Mutation notes on a minibinder for an Actinomadura amidase

A helical phenylalanine of the target lay where the binder's helix and first strand came together in the starting model, touched by side chains from both. The target was N-acetylmuramoyl-L-alanine amidase from Actinomadura, possibly a single domain of it, and the binder was a 63-residue miniprotein. All structures and binding effects here were computed, and only experiments could confirm them.

Target sequence: MTRKDDKSVGPCVTERAALGNRLKADAALSIHADGASASGHGFHIIEPLSIGRNSEMVSGSAELGEALRNAYHEGTGIPYSNYLGKKAIDRRDDLGGLNMSTVPKVFIECGNMQNKGDADKLSSASFRQRIAESLAEGFQTYLG

Starting binder sequence: RKKFFKMLRKVLNKLLQLKFGKIFDDGLDEDIYLYLLVSPEDKTIFMEVIDEDDDDNESFIFR

Here is the predicted structure of the unmutated complex.
């Protein structure tokens, strides 16, 4: 992914980070589903690594990530990813959406849609309700 | 504050059913996701359904 081409009018990672920064959000989350090999399963949280100027948000993001990981795991029963991260935590310094945030922010990959078990869960309306409840519980733990 | 997190649960569930649920059924559309900003001090939830291949993102603010 490069940003050298300014003819694009597609989504702006910079604008989304600036919105969270301008609103001074207490926490931010991007909710994704992953598309890995069929044998991969489980969820993971992606957290920022420090690039120098973002050290304060990195510490808050680690606390947010821990709260969300624990609540998601307990609330949904989806295991920690068997293909990325350690105990579902994957830390990276190469994502602009995390690097440009000044507020605590993580990504969650809710499960692997290429794995039948994960896909069946995420395709279930009742299971998505469990996902929503679990994520809200994680926010309540971190913010409450 | 308790009411804030009850509202967060409700709006997050609604969006996961309406937007993210349809995307999950189609498989590997990694370009579509839910962006969430939470601020209980300001009693604000901002949510945005993002489609990276399309300029037409949908934004929601709850107070």
């Amino acid at each position: 992914m490069t940003r050298k081409d300014d003819k694009s009018v597609g989504p702006c990672v910079t604008e989304r980070a600036a919105l969270g920064n301008r609103l001074k959000a207490d926490a931010a989350l991007s909710i994704h589903a992953d598309g890995a090999s069929a044998s991969g399963h489980g969820f993971h949280i992606i957290e920022p690594l420090s690039i120098g100027r973002n050290s304060e948000m990195v510490s808050g993001s680690a606390e947010l990530g821990e709260a969300l990981r624990n609540a998601y795991h307990e609330g949904t029963g989806i295991p920690y990813s068997n293909y990325l991260g350690k105990k579902a935590i994957d830390r990276r310094d190469d994502l602009g959406g995390l690097n440009m945030s000044t507020v605590p922010k993580v990504f969650i990959e809710c499960g692997n849609m290429q794995n039948k078990g994960d896909a069946d869960k995420l395709s279930s309306a009742s299971f998505r309700q469990r996902i929503a409840e679990s994520l809200a519980e994680g926010f309540q733990t971190y913010l409450g | 504050r308790k009411k804030f997190f009850k509202m967060l649960r409700k709006v997050l569930n609604k969006l996961l059913q309406l937007k993210f649920g349809k995307i999950f059924d189609d498989g590997l559309d990694e370009d579509i996701y839910l962006y969430l900003l939470v601020s209980p001090e300001d009693k604000t939830i901002f949510m945005e359904v993002i489609d990276e291949d399309d300029d037409d993102n949908e934004s929601f603010i709850f107070r």

That phenylalanine was target F139. At the start, the binder's helix ran along the target helix spanning R128 to L143, while its first strand paired, backbone to backbone, with the target strand from D26 to I31. A second binder strand lay against target R16 and L19. A script chose the mutations, all in the binder, and each variant was made from and compared with the best design so far, called the parent sequence.

Variant 1. L34W probably left the binder holding the target about as tightly as before. In the first strand, binder L34 had rested against target I31 and shared backbone hydrogen bonding with it. The binder took up a different pose with tryptophan, which met target L19 instead. The large ring may not have fitted the original arrangement, and the alternative offered no predicted advantage. The parent sequence was kept.

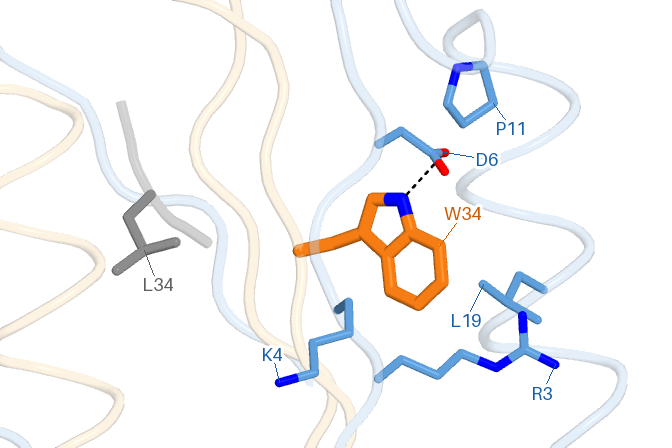
L34W with the old binder laid onto the new pose, showing the old side chain in gray, the new one in orange and target R3, K4, D6, P11 and L19 in blue. The close-ups each come from a single predicted structure, whose polar contacts are dashed; the text goes by what most predictions agree on, which may be fewer bonds.

Variant 2. L28S with L34A rendered the binder neither more nor less potent in predicted binding. Binder L28, in a loop, had touched target G35 and Q114, whereas serine found no lasting partner. A34 retained both the backbone pairing and the contact with target I31. As the pose shifted, binder F24 reached target S123 and binder Y35 reached target A28, but contacts with target L29, Q129 and F139 were trimmed. Gains and losses may have cancelled, and neither mutation was carried forward.

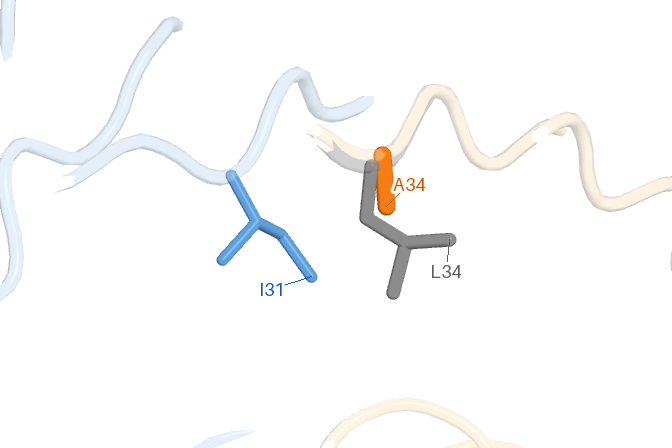
L34A beside target I31.

Variant 3. The L34A and F46Y variant was expected to bind more tightly than the parent sequence. Binder A34 kept only its backbone pairing with target I31, and Y46, in the second strand, lay against target L19 as the phenylalanine had. The pose shifted, with binder F5 leaving target F139 and gaining G144, and binder L36 losing side-chain contact with target L29. These changes did not explain the gain, nor could either mutation be credited alone. Both entered the parent sequence.

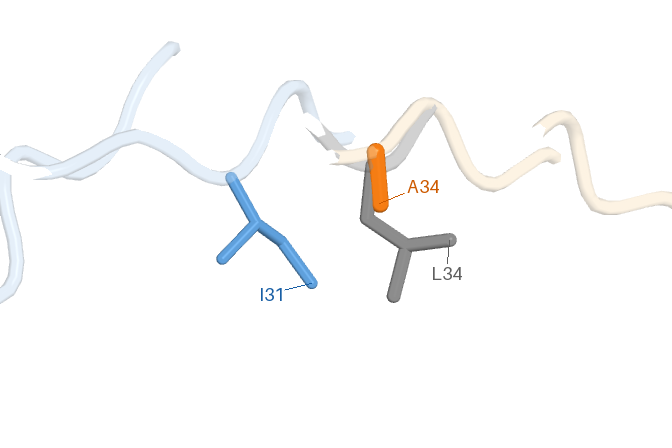
L34A and target I31.

Variant 4. L16G was computed to be unfavorable for binding. From the helix, binder L16 had nestled among target R128, I131 and A132; glycine preserved only the backbone hydrogen bond to R128. Binder Q17 also let go of target A125, and binder L8 of target A136. Removing the leucine probably left a hydrophobic gap, and a flexible glycine may have loosened the helix as well. The mutation was dropped.

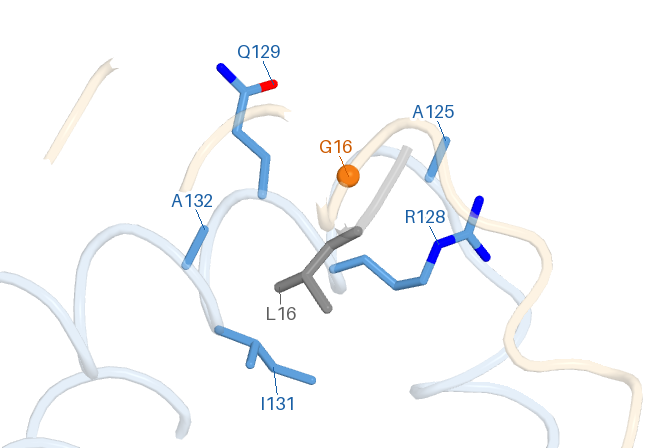
L16G among target A125, R128, Q129, I131 and A132.

Variant 5. Versus the parent sequence, the F24Y and Y46F variant was probably the weaker binder. Binder F24 had sat among target A33, M113, L122, S123 and R128, and tyrosine lost A33 and R128. Position 46, returned to phenylalanine, still touched target L19. A hydroxyl may have been awkward in the largely nonpolar surroundings of position 24, but the reversal at 46 could equally have cost something. Neither mutation was kept.

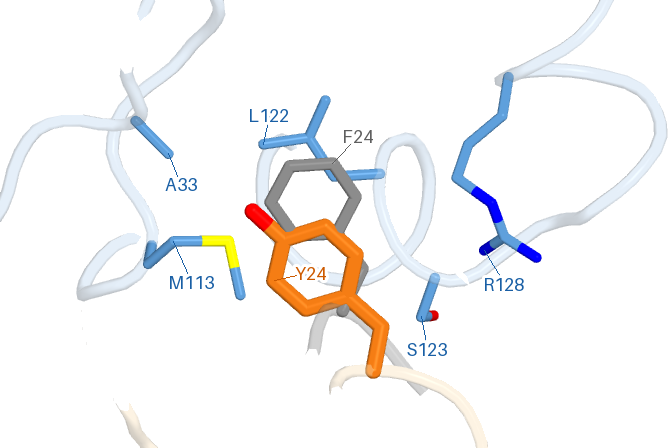
F24Y with target A33, M113, L122, S123 and R128.

Variant 6. G21K probably loosened the binder's hold on the target. Binder G21, in the helix, had only grazed target R128, and the lysine lay directly against it. Binder F20 gained target C110, while binder F5 lost target G144. The added contact brought two positive side chains together, so repulsion was a plausible cause. Glycine stayed.

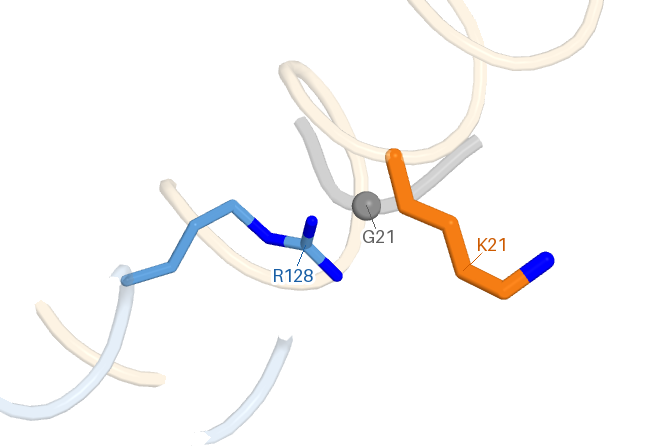
G21K next to target R128.

Variant 7. F5M with E48P made the binder far less potent in predicted binding. Binder F5 had covered target Q140, L143 and G144, and binder E48 had formed a salt bridge with target R16. The variant could not be placed reliably on the target, so there were no new contacts to read. Proline removed the charge and a backbone hydrogen-bond donor from the second strand, while methionine gave up a flat aromatic face. Either or both could have been responsible, and both were discarded.

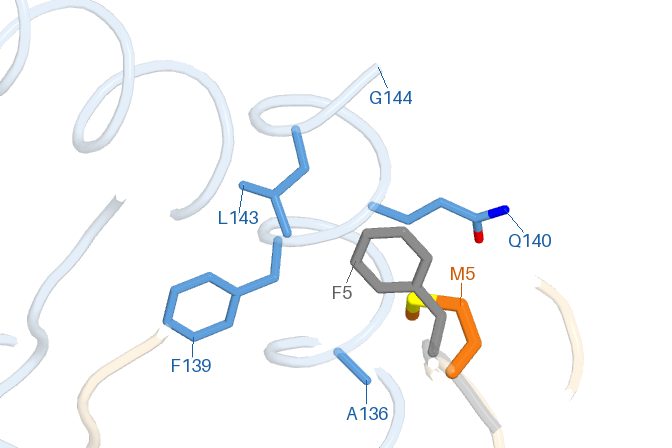
F5M with target A136, F139, Q140, L143 and G144.

Variant 8. One would have expected the V38Y variant to bind far more weakly than the parent sequence. Binder V38 had paired through its backbone with target D26 and A27, its side chain tucked against target F139 and L143. With tyrosine, no trustworthy binding arrangement emerged. Valine is compact and well suited to strands, and the much longer tyrosine probably could not fit without disturbing the pairing. V38 was retained.

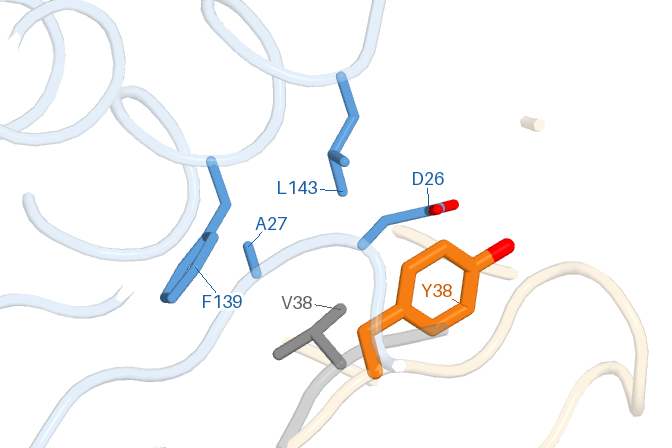
V38Y with target D26, A27, F139 and L143.

Variant 9. The predicted effect of I32K with Y35F on binding was unfavorable. Binder I32 had touched target H32, while binder Y35 had hydrogen-bonded to the backbone of target R16 and lain against R16, S30 and K105. The binder adopted a different pose in which neither new residue held a stable contact. Loss of the tyrosine hydroxyl may have mattered, as may the exchange of a strand-favoring isoleucine for a charged lysine, but the two were not separated. The parent sequence stood.

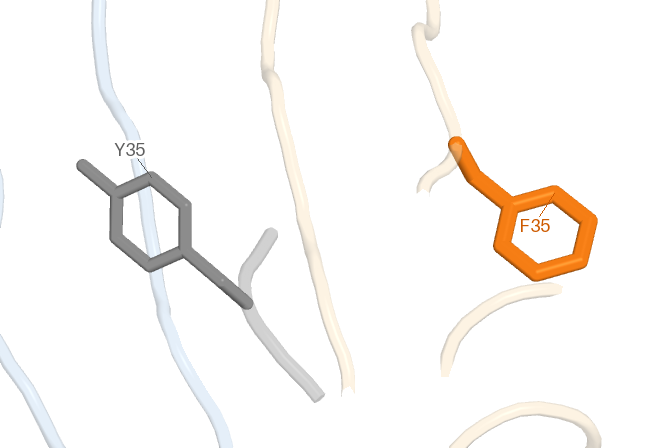
Y35F with the old binder laid onto the new pose, where no target residue was near enough to draw.

Variant 10. Against the parent sequence, the F5V variant was probably the weaker binder. Of the target residues under binder F5, namely Q140, L143 and G144, valine reached only Q140. Binder L8 also lost target A136, and binder V38 lost target L143. The short, branched side chain seemed unable to cover this end of the target helix, and the neighboring hydrophobic contacts may have depended on that cover. The mutation was set aside.

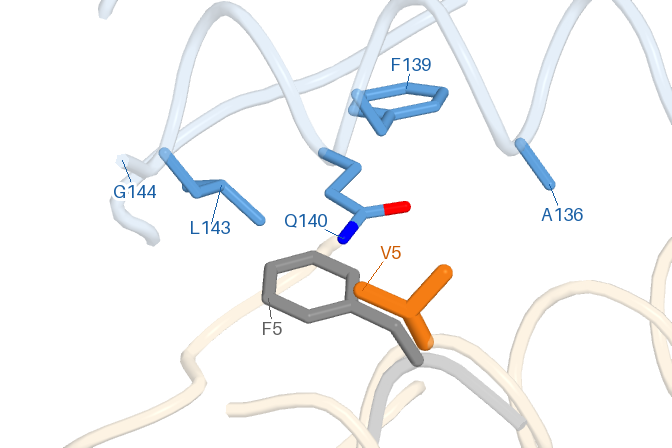
F5V near target A136, F139, Q140, L143 and G144.

Variant 11. L8F probably left the binder binding the target far less tightly. The phenylalanine touched target A136 and F139, just as binder L8 had, and the only loss elsewhere was between binder F5 and target G144. So small a change in contacts did not account for so large a drop. The rigid ring may have fitted poorly between the two helices. Leucine stayed.

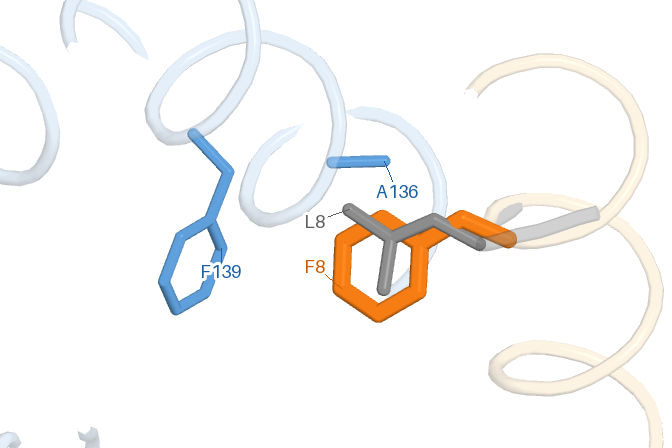
L8F against target A136 and F139.

Variant 12. Y35E rendered the binder more potent in predicted binding. Binder position 35 gave up its hydrogen bond and contact with target R16, and the glutamate instead hydrogen-bonded to target S30 and formed a salt bridge with target K105. Binder L15 and K19 both reached target I31, and K19 also met target H32, although binder E48 lost its salt bridge with target R16 and binder F5 lost target G144. A carboxylate probably complemented the nearby hydroxyl and positive charge better than an aromatic ring. Y35E joined the parent sequence.

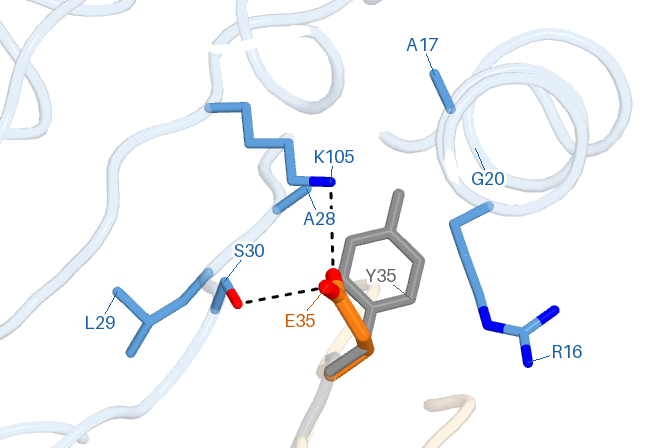
Y35E with target R16, S30, K105 and their neighbors.

Variant 13. The L12A variant was expected to bind about as tightly as the parent sequence. Binder L12 had spanned target A132, L135 and A136, while alanine touched only A132. Binder R9 lost a salt bridge with target E133, but binder E41 gained a backbone hydrogen bond to target D26, and binder Y46 reached target L23. Those gains may have compensated, or the leucine may have contributed less than its contacts suggested. The mutation was not adopted.

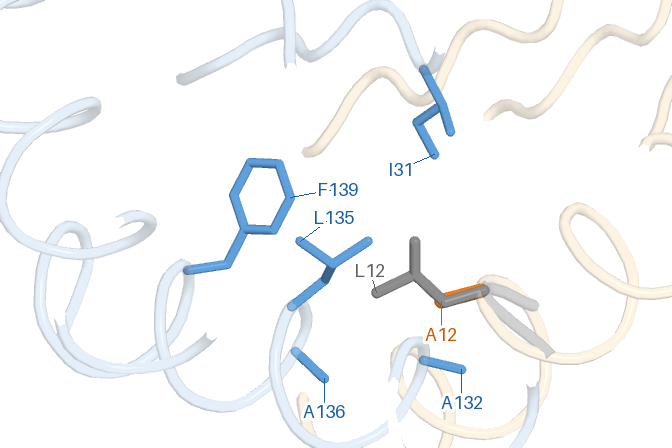
L12A with target I31, A132, L135, A136 and F139.

Variant 14. L8H with L37I was computed to be strongly unfavorable. Binder L8 had contacted target A136 and F139, and binder L37 had lain among target L19, G20, A25 and A28. No dependable model of the complex was obtained. A polar ring in the hydrophobic seat at position 8 was a reasonable suspect, given the result with L8F, but the altered branching at 37 could not be excluded. Both mutations were dropped.

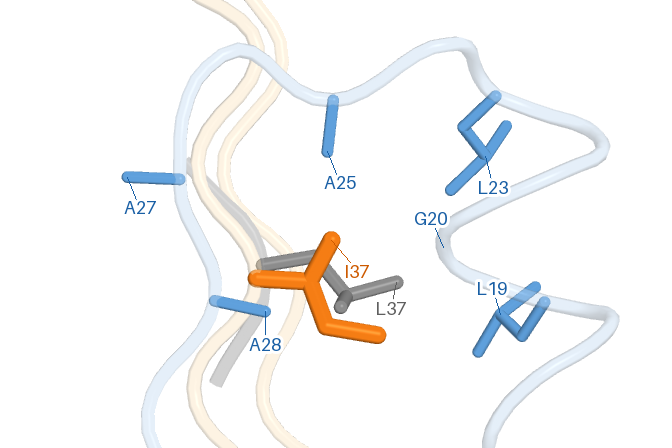
L37I with target L19, G20, L23, A25, A27 and A28.

Variant 15. Versus the parent sequence, the L8F and E30R variant was probably the weaker binder. Binder F8 again touched target A136 and F139. In the loop, binder E30 had only skimmed target A33, D34, G35, M113 and Q114, and arginine made no persistent contact, even with the acidic D34. Binder R9 lost target E133 and binder L12 lost target A136, while binder F5, L16 and F24 picked up target F139, R128 and A33, respectively. The decline agreed with the earlier L8F result, though E30R and the changed parent sequence prevented a clean comparison. Neither mutation was kept.

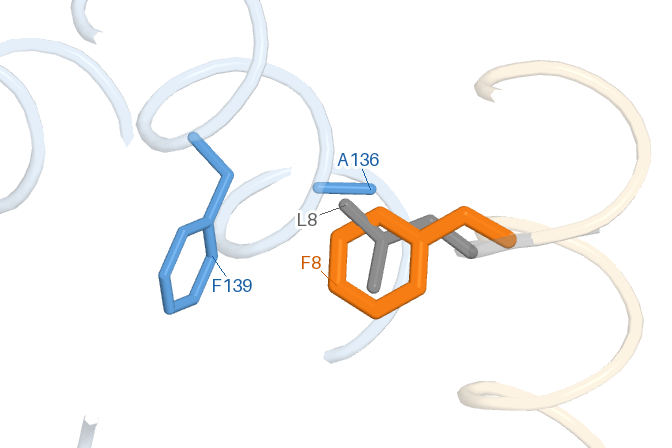
L8F with target A136 and F139.

Variant 16. K19L probably tightened the binder's hold on the target. In the helix, binder K19 had touched target I31 and H32, and the leucine contacted I31 alone. Binder F5 regained target F139 and binder L28 met target A33 and M113, while binder N13, L15 and Q17 lost contacts with target Q129, I31 and A125, respectively. Leucine likely suited the nonpolar I31 better than a lysine, whose charge is costly to shield from water. K19L entered the parent sequence.

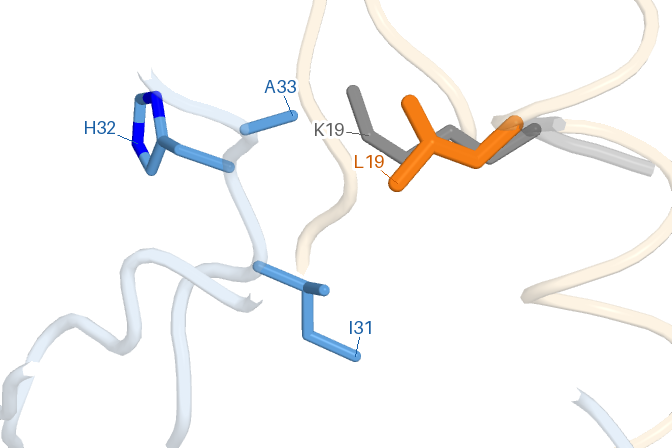
K19L beside target I31, H32 and A33.

Variant 17. L37F made the binder neither more nor less potent in predicted binding. The ring kept the contacts of binder L37 with target L19, G20, A25 and A28, and added target L23. Binder E30 engaged target G35 and binder Y46 reached target L23, but binder L28, E35 and E41 lost contacts with target A33, S30 and D26, respectively. This surface apparently had room for a larger side chain without rewarding it. The parent sequence was unchanged.

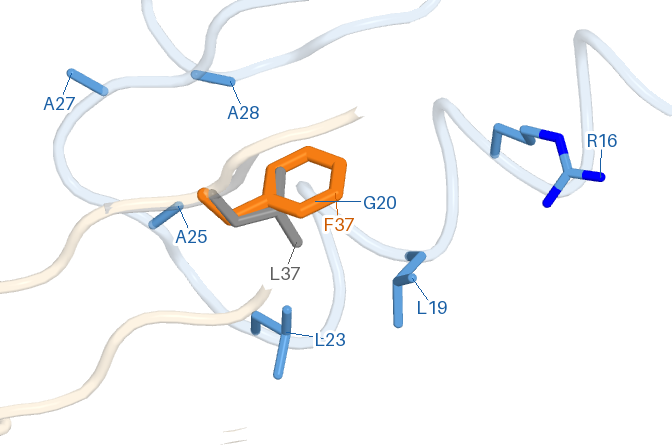
L37F with target L19, G20, L23, A25, A28 and their neighbors.

Variant 18. One would have expected the R9K variant to bind about as tightly as the parent sequence. Like binder R9, the lysine lay against target E133 and A136 and formed a salt bridge with target E137. Either long, positive side chain seemed able to serve this acidic patch. Arginine was retained.

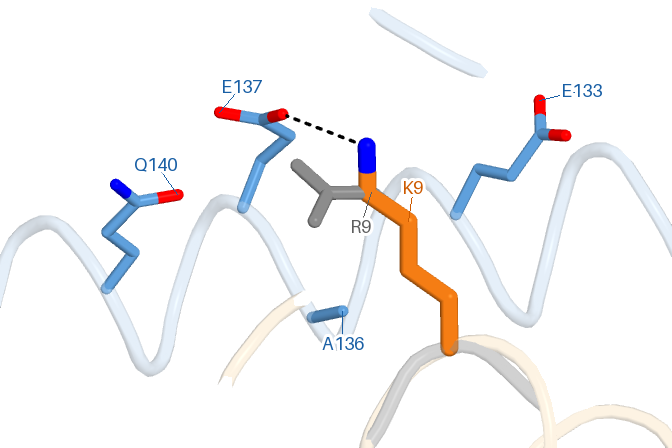
R9K with target E133, A136, E137 and Q140.

The best design overall was variant 16, carrying L34A, Y35E, K19L and F46Y. It was predicted to bind far better than the starting design, and its interface was modelled with confidence.

Final binder sequence: RKKFFKMLRKVLNKLLQLLFGKIFDDGLDEDIYAELLVSPEDKTIYMEVIDEDDDDNESFIFR

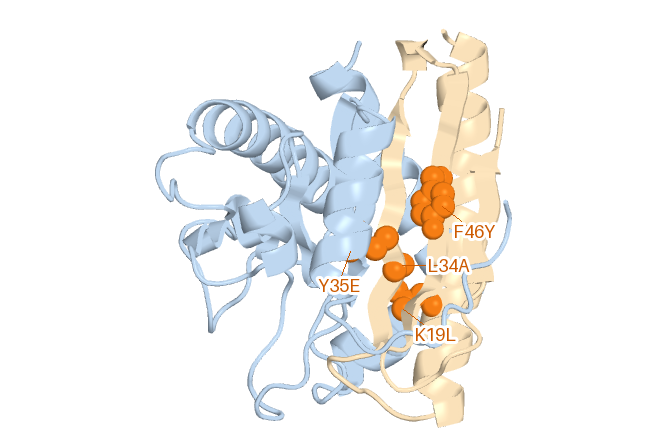
The whole final complex, with the target in pale blue, the binder in pale orange and the side chains that differ from the start as orange spheres.

Taken together, the predictions favored a binder that paired a strand with target D26 to I31 and laid a hydrophobic helix face alongside it. Around target F139 and L143, they favored a broad phenylalanine at binder position 5, leucine at 8 and a compact valine at 38. Further along, they favored leucine at binder 16 against target I131 and A132, and leucine over lysine at binder 19 against target I31. Binder F24 beside target M113 and L122, and the pair A34 and Y46, also belonged to the favored design, though their individual contributions were never isolated.

At the polar edges, the predictions favored complementary charge, most clearly glutamate at binder 35 facing target S30 and K105. Arginine and lysine served equally at binder 9 opposite target E137, and binder E48 and E52 paired with target R16 in the final model. There was latitude for alanine at binder 12 and phenylalanine at 37. The changes to avoid, by these predictions, were rings at binder 8 or 38, smaller side chains at 5 or 16, and a lysine at 21 beside target R128. Proline in the second strand remained suspect, having been tried only alongside another mutation.